Side-chain swaps in a minibinder against a Uma2 family endonuclease

An isoleucine on a surface loop, flanked by a leucine-rich patch and a phenylalanine, marked the site examined on the Uma2 family endonuclease of Phaeodactylibacter sp. All structures and binding effects described here were computed, and none was measured.

Target sequence: MTTQPATINLKRRRFSVDEYHQLAEVGILSEQDKVELIHGEIIEMSPIGPKHSGNLDRLSQFLTLFFRDAAIVRVQSPVQLGSDSEPEPDLSVLKARNDFYTTSHPQAADILLVVEFSDSSLNYDQNVKLPLYAIHNIPEAWIIDLQEDRVLVFQDPKGEAYLSIHTYQRGDSIASSIQNLEISVDELLG

Starting binder, 65 residues: QDEDFFRYARKKLLKRLIRRALKKLRKGSSKNKETLKHLLKALIYFLDEADDDFFDDDDDFFRFN

Structure prediction before any mutation:
């Protein structure tokens, strides 16, 4: 079975971010390809349905109004994490920048929060994307579990894990480490 | 089990990208030709690590008859 040895599993013979961009420049990848780059591997993203999109819109509107000029809320857009990863979080909250990142994708140091909405993708979000965010020291990550109507909040990254994990359900208010940000689960999930 | 699904999906994506790269090389754009060759070699290398059955068994069957 089972799994490849940890020392070789993701590091050799992988696409760099530069090569990933070259694939797009030469037309091998197009805007119609719903992909992201994770540890040098090009991975297709799962299609999303109306529940995912509607909840993303609701959170995006809330956070945009909450932050106004203090941060930039970005939706379904790439962030560059090191030289071998360029994931596409469902939502990211970025440090404010006058150019709105038009010259280059946000990097790990620019990111205040990443959010993943999970319908059928919980295993991938929790076991692949979350460790990637942690190892790049993204200070806070949320996984919004649309199947179980709960929000997992991860804080205090160390290595490939977050040391603080809180689960919120309907009736709860989510407490973020970001500047008094609070939202109830009922407001988030409608 | 989740690894089997991801391995299958990755192989399918890589095969699709290789076919696109070959098509673009055949059309002969000299502006990007060396970059296309480099990326094609990389795609083939990644596929070889991921998919031992890249060569279709049906094609092999026809070749040995």
């Amino acid at each position: 079975m089972t799994t490849q040895p940890a020392t070789i599993n993701l590091k050799r013979r992988r696409f760099s971010v530069d090569e990933y961009h070259q694939l797009a420049e030469v037309g091998i990848l197009s805007e119609q390809d719903k992909v992201e780059l994770i540890h040098g591997e090009i991975i297709e993203m799962s299609p999303i349905g109306p529940k995912h999109s509607g909840n993303l819109d609701r959170l995006s509107q809330f956070l945009t109004l909450f932050f106004r000029d203090a941060a930039i809320v970005r939706v379904q857009s790439p962030v560059q994490l090191g030289s071998d990863s360029e994931p596409e979080p469902d939502l990211s909250v970025l440090k404010a920048r006058n150019d709105f990142y038009t010259t280059s994708h946000p990097q790990a140091a620019d990111i205040l929060l990443v959010v993943e909405f999970s319908d059928s993708s919980l295993n991938y979000d929790q076991n692949v994307k979350l460790p990637l965010y942690a190892i790049h020291n993204i200070p806070e990550a949320w996984i919004i579990d649309l199947q179980e109507d709960r929000v997992l909040v991860f804080q205090d990254p160390k290595g490939e894990a977050y040391l603080s994990i809180h689960t919120y359900q309907r009736g709860d208010s989510i407490a973020s480490s970001i500047q008094n940000l609070e939202i109830s689960v009922d407001e988030l999930l409608g | 089990q989740d690894e089997d699904f991801f391995r299958y999906a990755r192989k399918k994506l890589l095969k699709r990208l290789i076919r696109r790269a070959l098509k673009k090389l055949r059309k002969g754009s000299s502006k990007n030709k060396e970059t296309l060759k480099h990326l094609l070699k990389a795609l083939i290398y990644f596929l070889d690590e991921a998919d031992d059955d890249f060569f279709d068994d049906d094609d092999d069957f026809f070749r040995f008859n």

In the starting model, binder L17 and A21 from helix 1 and L36 and L39 from helix 2 gathered around that isoleucine, target I28. Arginines along helix 1 paired with target D33, E41 and E44. Each mutant was made from, and compared with, the best design so far, called the template. All swaps were in the binder.

In R10I+F46S+L47N, the replaced arginine had formed a salt bridge with target E41, the phenylalanine had rested against target R13, R14 and F15, and the leucine had no lasting partner. Predicted affinity was far higher, and this mutant became the template. The new I10 lay against target I43, while binder S46 and the backbone of Y45 hydrogen-bonded to the backbone of target R13. Binder F6 also reached target I43, and binder L43 reached target L23. The small serine may have let helix 2 settle closer, although no swap was tested alone.

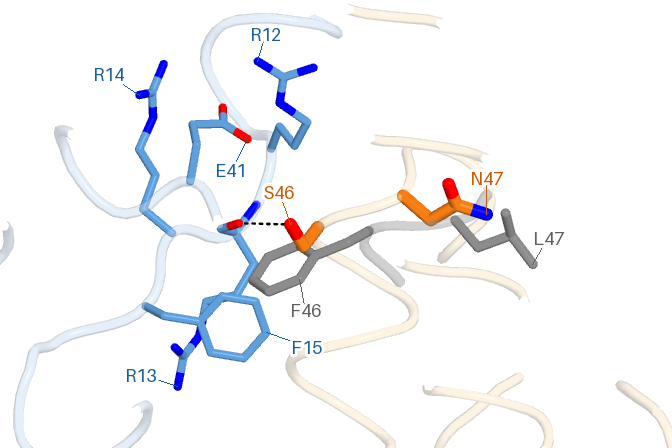
F46S+L47N near target R13, R14 and F15, with old side chains in gray, new ones in orange and target residues in blue. Dashes in these pictures mark polar contacts in a single prediction; the text counts only contacts that most of the models share.

D2E+F6H+L43R changed an aspartate hydrogen-bonded to target N123, a phenylalanine touching target I43 and Y124, and a leucine lying on target F15 and L23. The mutant scored far below the template and could not be placed reliably. A charged arginine facing a hydrophobic patch was a plausible cause.

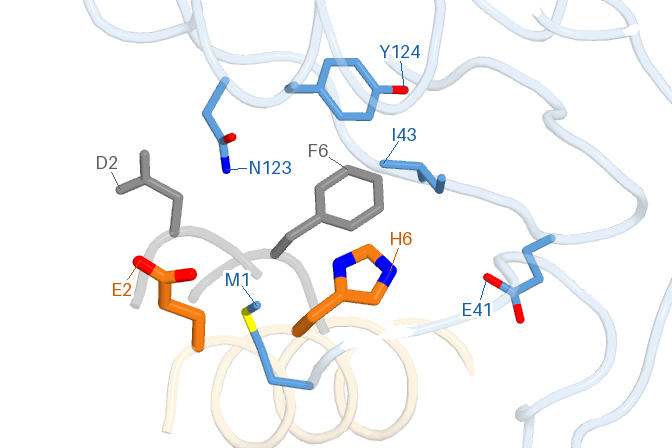
D2E+F6H with target I43, N123 and Y124.

Before N32H+A42Y+Y45W, binder N32 grazed target V26, A42 touched target R13 and F15, and Y45 held its backbone bond to R13. This was a much poorer predicted binder. Binder H32 met V26 and Y42 extended to target E19, but W45 leaned on R13 without the backbone bond. The larger rings may have disturbed the close approach of the two main chains.

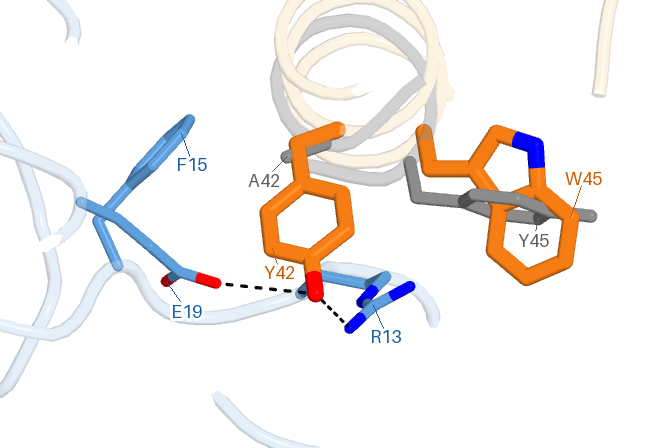
A42Y+Y45W beside target R13, F15 and E19.

A21G+K31R altered a helix 1 alanine that touched target I28 and a loop lysine with no regular contact. Predicted affinity was much lower, and no dependable complex emerged. Glycine removes the contacting methyl group and tends to loosen helices, either of which could have contributed.

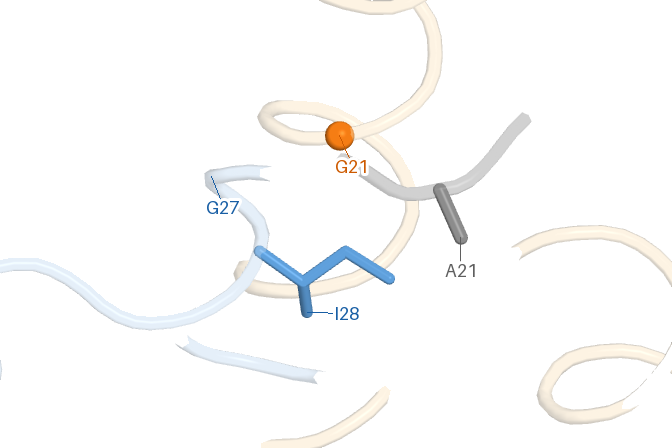
A21G beside target G27 and I28.

L13R+Y45W+S46D replaced a leucine resting on target I42 and both residues bonded to the backbone of target R13. It scored far below the template, with no clear binding arrangement. Aspartate cannot donate a hydrogen bond as serine does, and arginine probably suited I42 poorly, but the effects could not be separated.

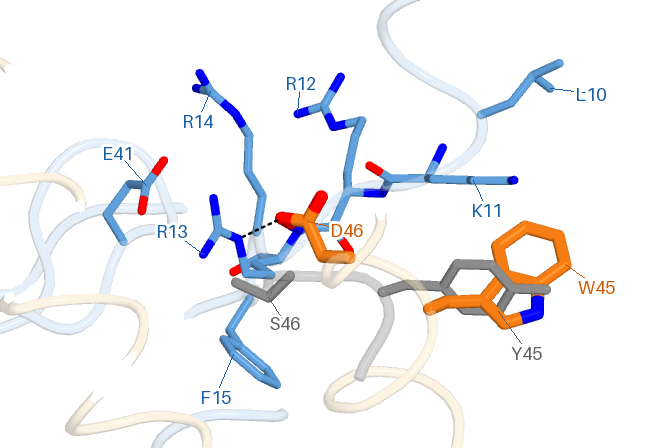
Y45W+S46D along target L10 to F15.

In F6R+D52Q, the outgoing phenylalanine had touched target I43 and Y124, whereas the loop aspartate had no persistent partner. The mutant was a better predicted binder and became the template. Binder R6 kept the contact with Y124, and Q52 brushed target K11. Elsewhere, binder D2 settled against target N123, and R7 gained a contact with target R12 as D48 lost one. Arginine can lie along an aromatic ring while keeping its charge hydrated, which may have suited this edge of the site, though either swap could have supplied the gain.

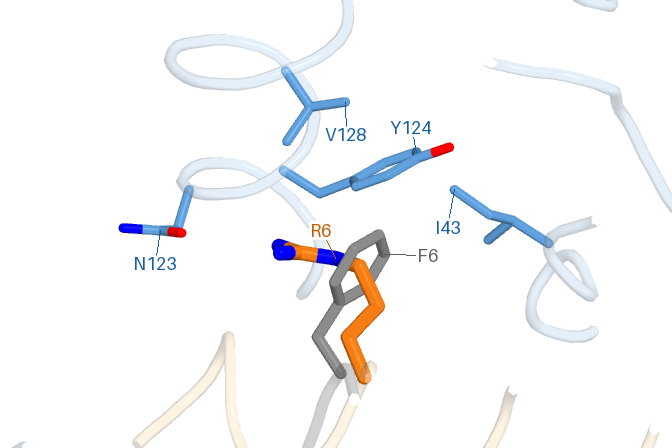
F6R with target I43, N123, Y124 and V128.

H38Q+I44S exchanged two helix 2 residues, a histidine hydrogen-bonded to target E19 and an isoleucine without a steady contact. Predicted affinity was far lower, and the binder's position was uncertain. The histidine bond may have mattered, or serine may have weakened the helix.

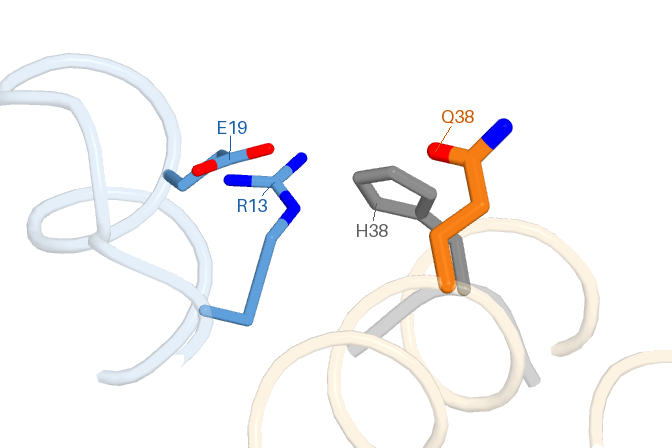
H38Q near target R13 and E19.

L39F+E49V removed a leucine nestled among target Q22, L23 and I28, and a loop glutamate that touched target L10 and formed a salt bridge with R12. The result was a far poorer predicted binder. In a shifted complex, F39 reached target F15 and E19 but left I28, V49 only skimmed target K11, and binder H38 lost its bond to E19. Both crowding by the ring and the missing charge pair were possible causes.

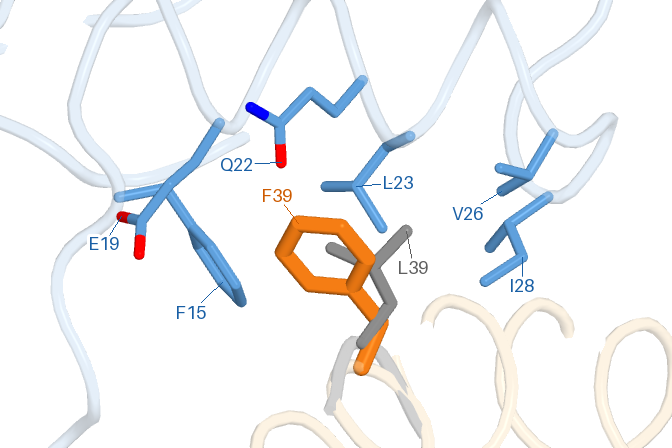
L39F among target F15, Q22, L23 and I28.

L13V+I44S shortened the side chain lying on target I42 and again replaced the noncontacting binder I44. This mutant scored far below the template. V13 touched target I42 and E44, but the binder moved, and its D2, R7 and K24 lost packing against target N123, R12 and V26, respectively. Valine's shorter reach and weaker preference for helices may have altered how helix 1 sat.

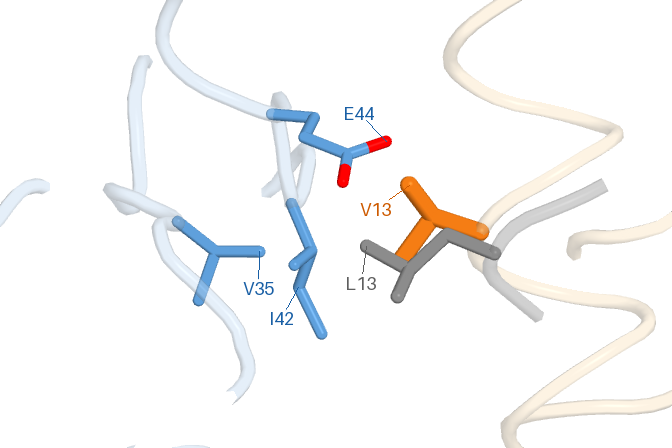
L13V with target V35, I42 and E44.

R7N+E49Q neutralized two binder residues near target R12. R7 had lain against it despite their like charge while pairing with target E41, and E49 had paired with R12 itself. Predicted affinity was lower. N7 hydrogen-bonded to R12 and Q49 made only glancing contact with target L10, suggesting that relief of the repulsion did not repay the lost salt bridges.

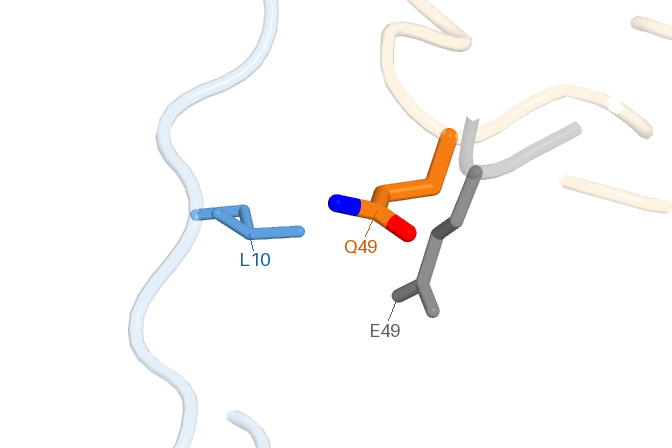
E49Q near target L10, with the earlier binder superimposed on the mutant's pose.

In T35L+L36I, the threonine had only brushed target Q22 and V26, while the leucine had covered target V26 and I28. The mutant was a poorer predicted binder. L35 engaged Q22 and V26 more fully, but I36 no longer reached I28, and some distant contacts disappeared. Extra packing at the rim apparently did not offset these losses.

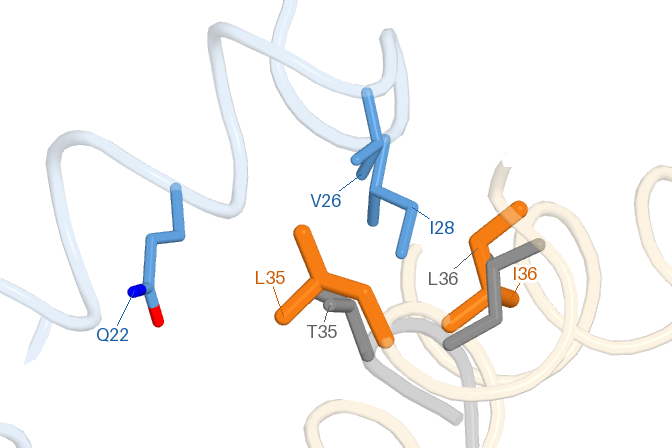
T35L+L36I against target Q22, V26 and I28.

Of the residues changed in K11F+A21G+E34K, only the alanine had a lasting contact, with target I28. Predicted affinity was much lower. G21 scarcely met I28, F11 and K34 found no partner, and the binder shifted, separating its R6 from target Y124. The recurrence of glycine in a large decline suggested a role for the alanine without isolating it.

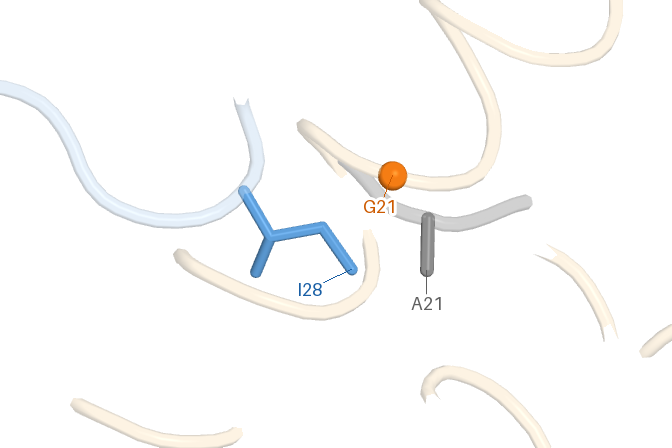
A21G next to target I28.

D2E+A42I enlarged the aspartate beside target N123 and the alanine against target R13 and F15. It scored about level with the template, which was retained. E2 still touched N123, and binder I42 added target E19, but S46 lost its packing on R13 and F15, so gains and losses may have cancelled. The tolerance of D2E here pointed to F6H or L43R in the earlier mutant that combined them.

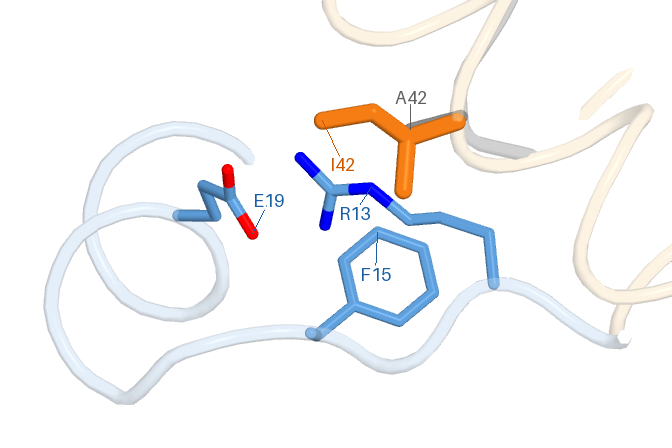
A42I with target R13, F15 and E19.

K11F+T35S+K41E changed two lysines lacking regular contacts and the threonine at the edge of target Q22 and V26. This was a much poorer predicted binder. F11 and E41 remained unengaged, S35 grazed only V26, and binder S46 lost its bond to the backbone of target R13. The local contacts did not explain that distant loss.

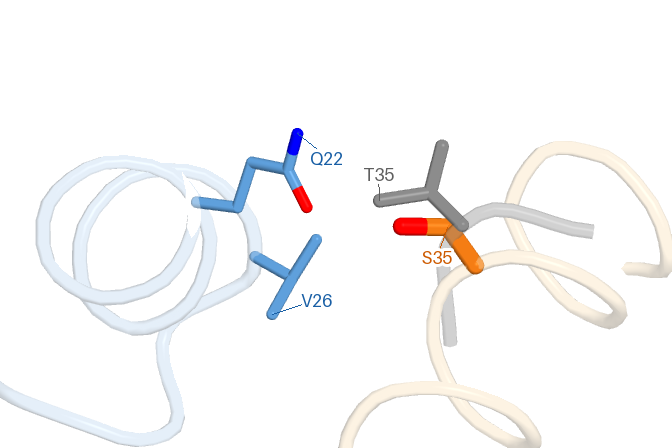
T35S beside target Q22 and V26.

K31R+N32V+D57K involved only loop residues, among which N32 alone touched the target, faintly, at V26. The mutant scored far below the template and gave no trustworthy pose. The former contacts did not account for so large a change; an altered turn between the helices was one possibility.

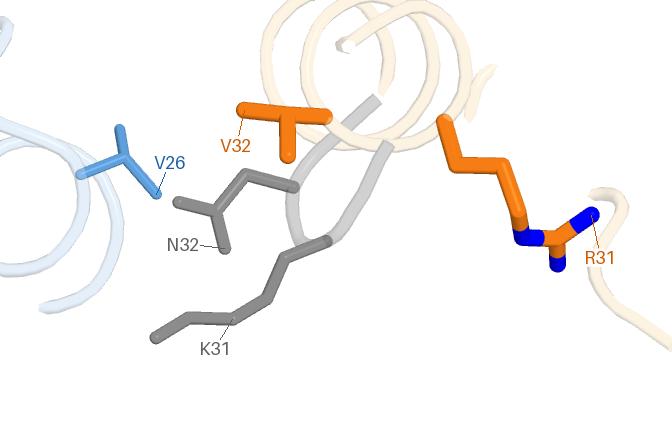
K31R+N32V near target V26, with the mutant superimposed on the template's pose.

K11F+L13V+H38Q combined swaps at a noncontacting lysine, the leucine on target I42 and the histidine bonded to target E19. Predicted affinity was far lower. V13 touched target E44 in place of I42, and neither F11 nor Q38 held a contact. Losing a hold on each helix probably contributed.

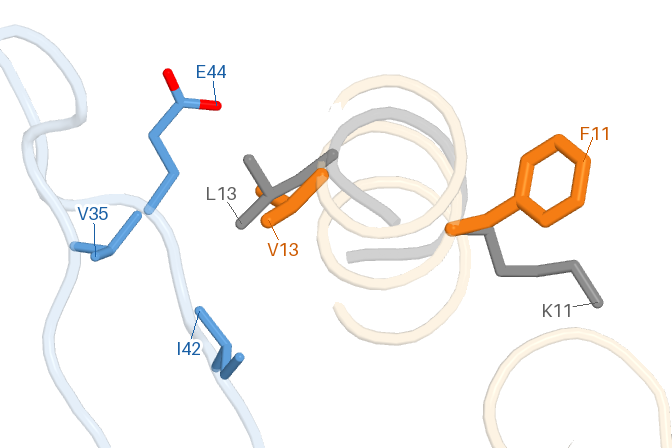
K11F+L13V with target V35, I42 and E44.

A21G+T35S+H38Q replaced the alanine on target I28, the threonine near target Q22 and V26, and the histidine partner of target E19. It was a far poorer predicted binder, for which no reliable interface was obtained. Each swap had already appeared in a much weaker predicted complex, but their individual shares remained unknown.

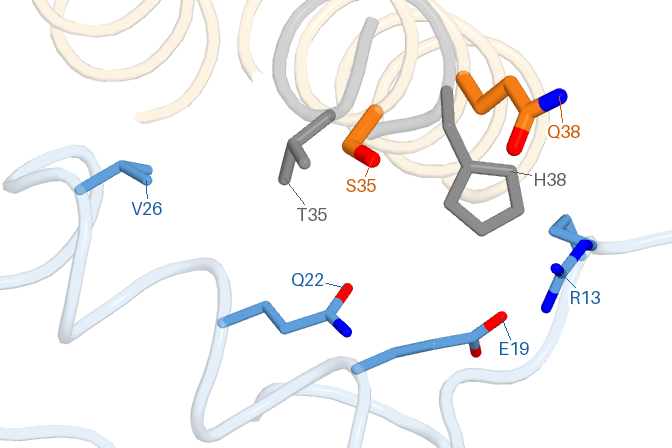
T35S+H38Q near target E19, Q22 and V26.

The best design overall carried F6R+R10I+F46S+L47N+D52Q. It scored far above the starting binder, and its interface was predicted with confidence.

Final sequence: QDEDFRRYAIKKLLKRLIRRALKKLRKGSSKNKETLKHLLKALIYSNDEADQDFFDDDDDFFRFN

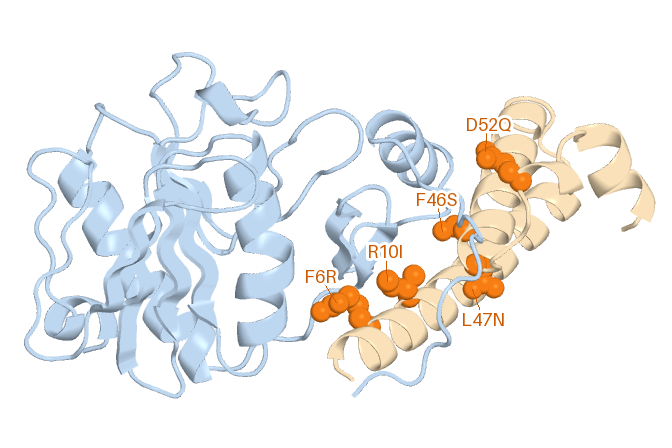
The final complex, with the target in pale blue, the binder in pale orange and the side chains of F6R+R10I+F46S+L47N+D52Q as orange spheres.

The predictions favored an aliphatic core, with binder L17, A21, L36 and L39 around target I28, L43 on target F15 and L23, and I10 and L13 on target I43 and I42, respectively. They also favored a small hydrogen-bonding side chain at binder position 46, next to Y45 and its backbone bond to target R13. Around this core, the preferred design paired binder R7, R16 and R20 with target E41, E44 and D33, H38 with target E19, and E49 with target R12, while R6 lay against target Y124. Position 42 accepted alanine or isoleucine.

Because swaps always came in groups, the cautions were inferences. The predictions argued against glycine at binder position 21, beta-branched replacements for L13 or L36, arginine at 13 or 43, bulkier aromatic side chains at 39, 42 or 45, and removal of the polar pairings made by R7, H38 and E49.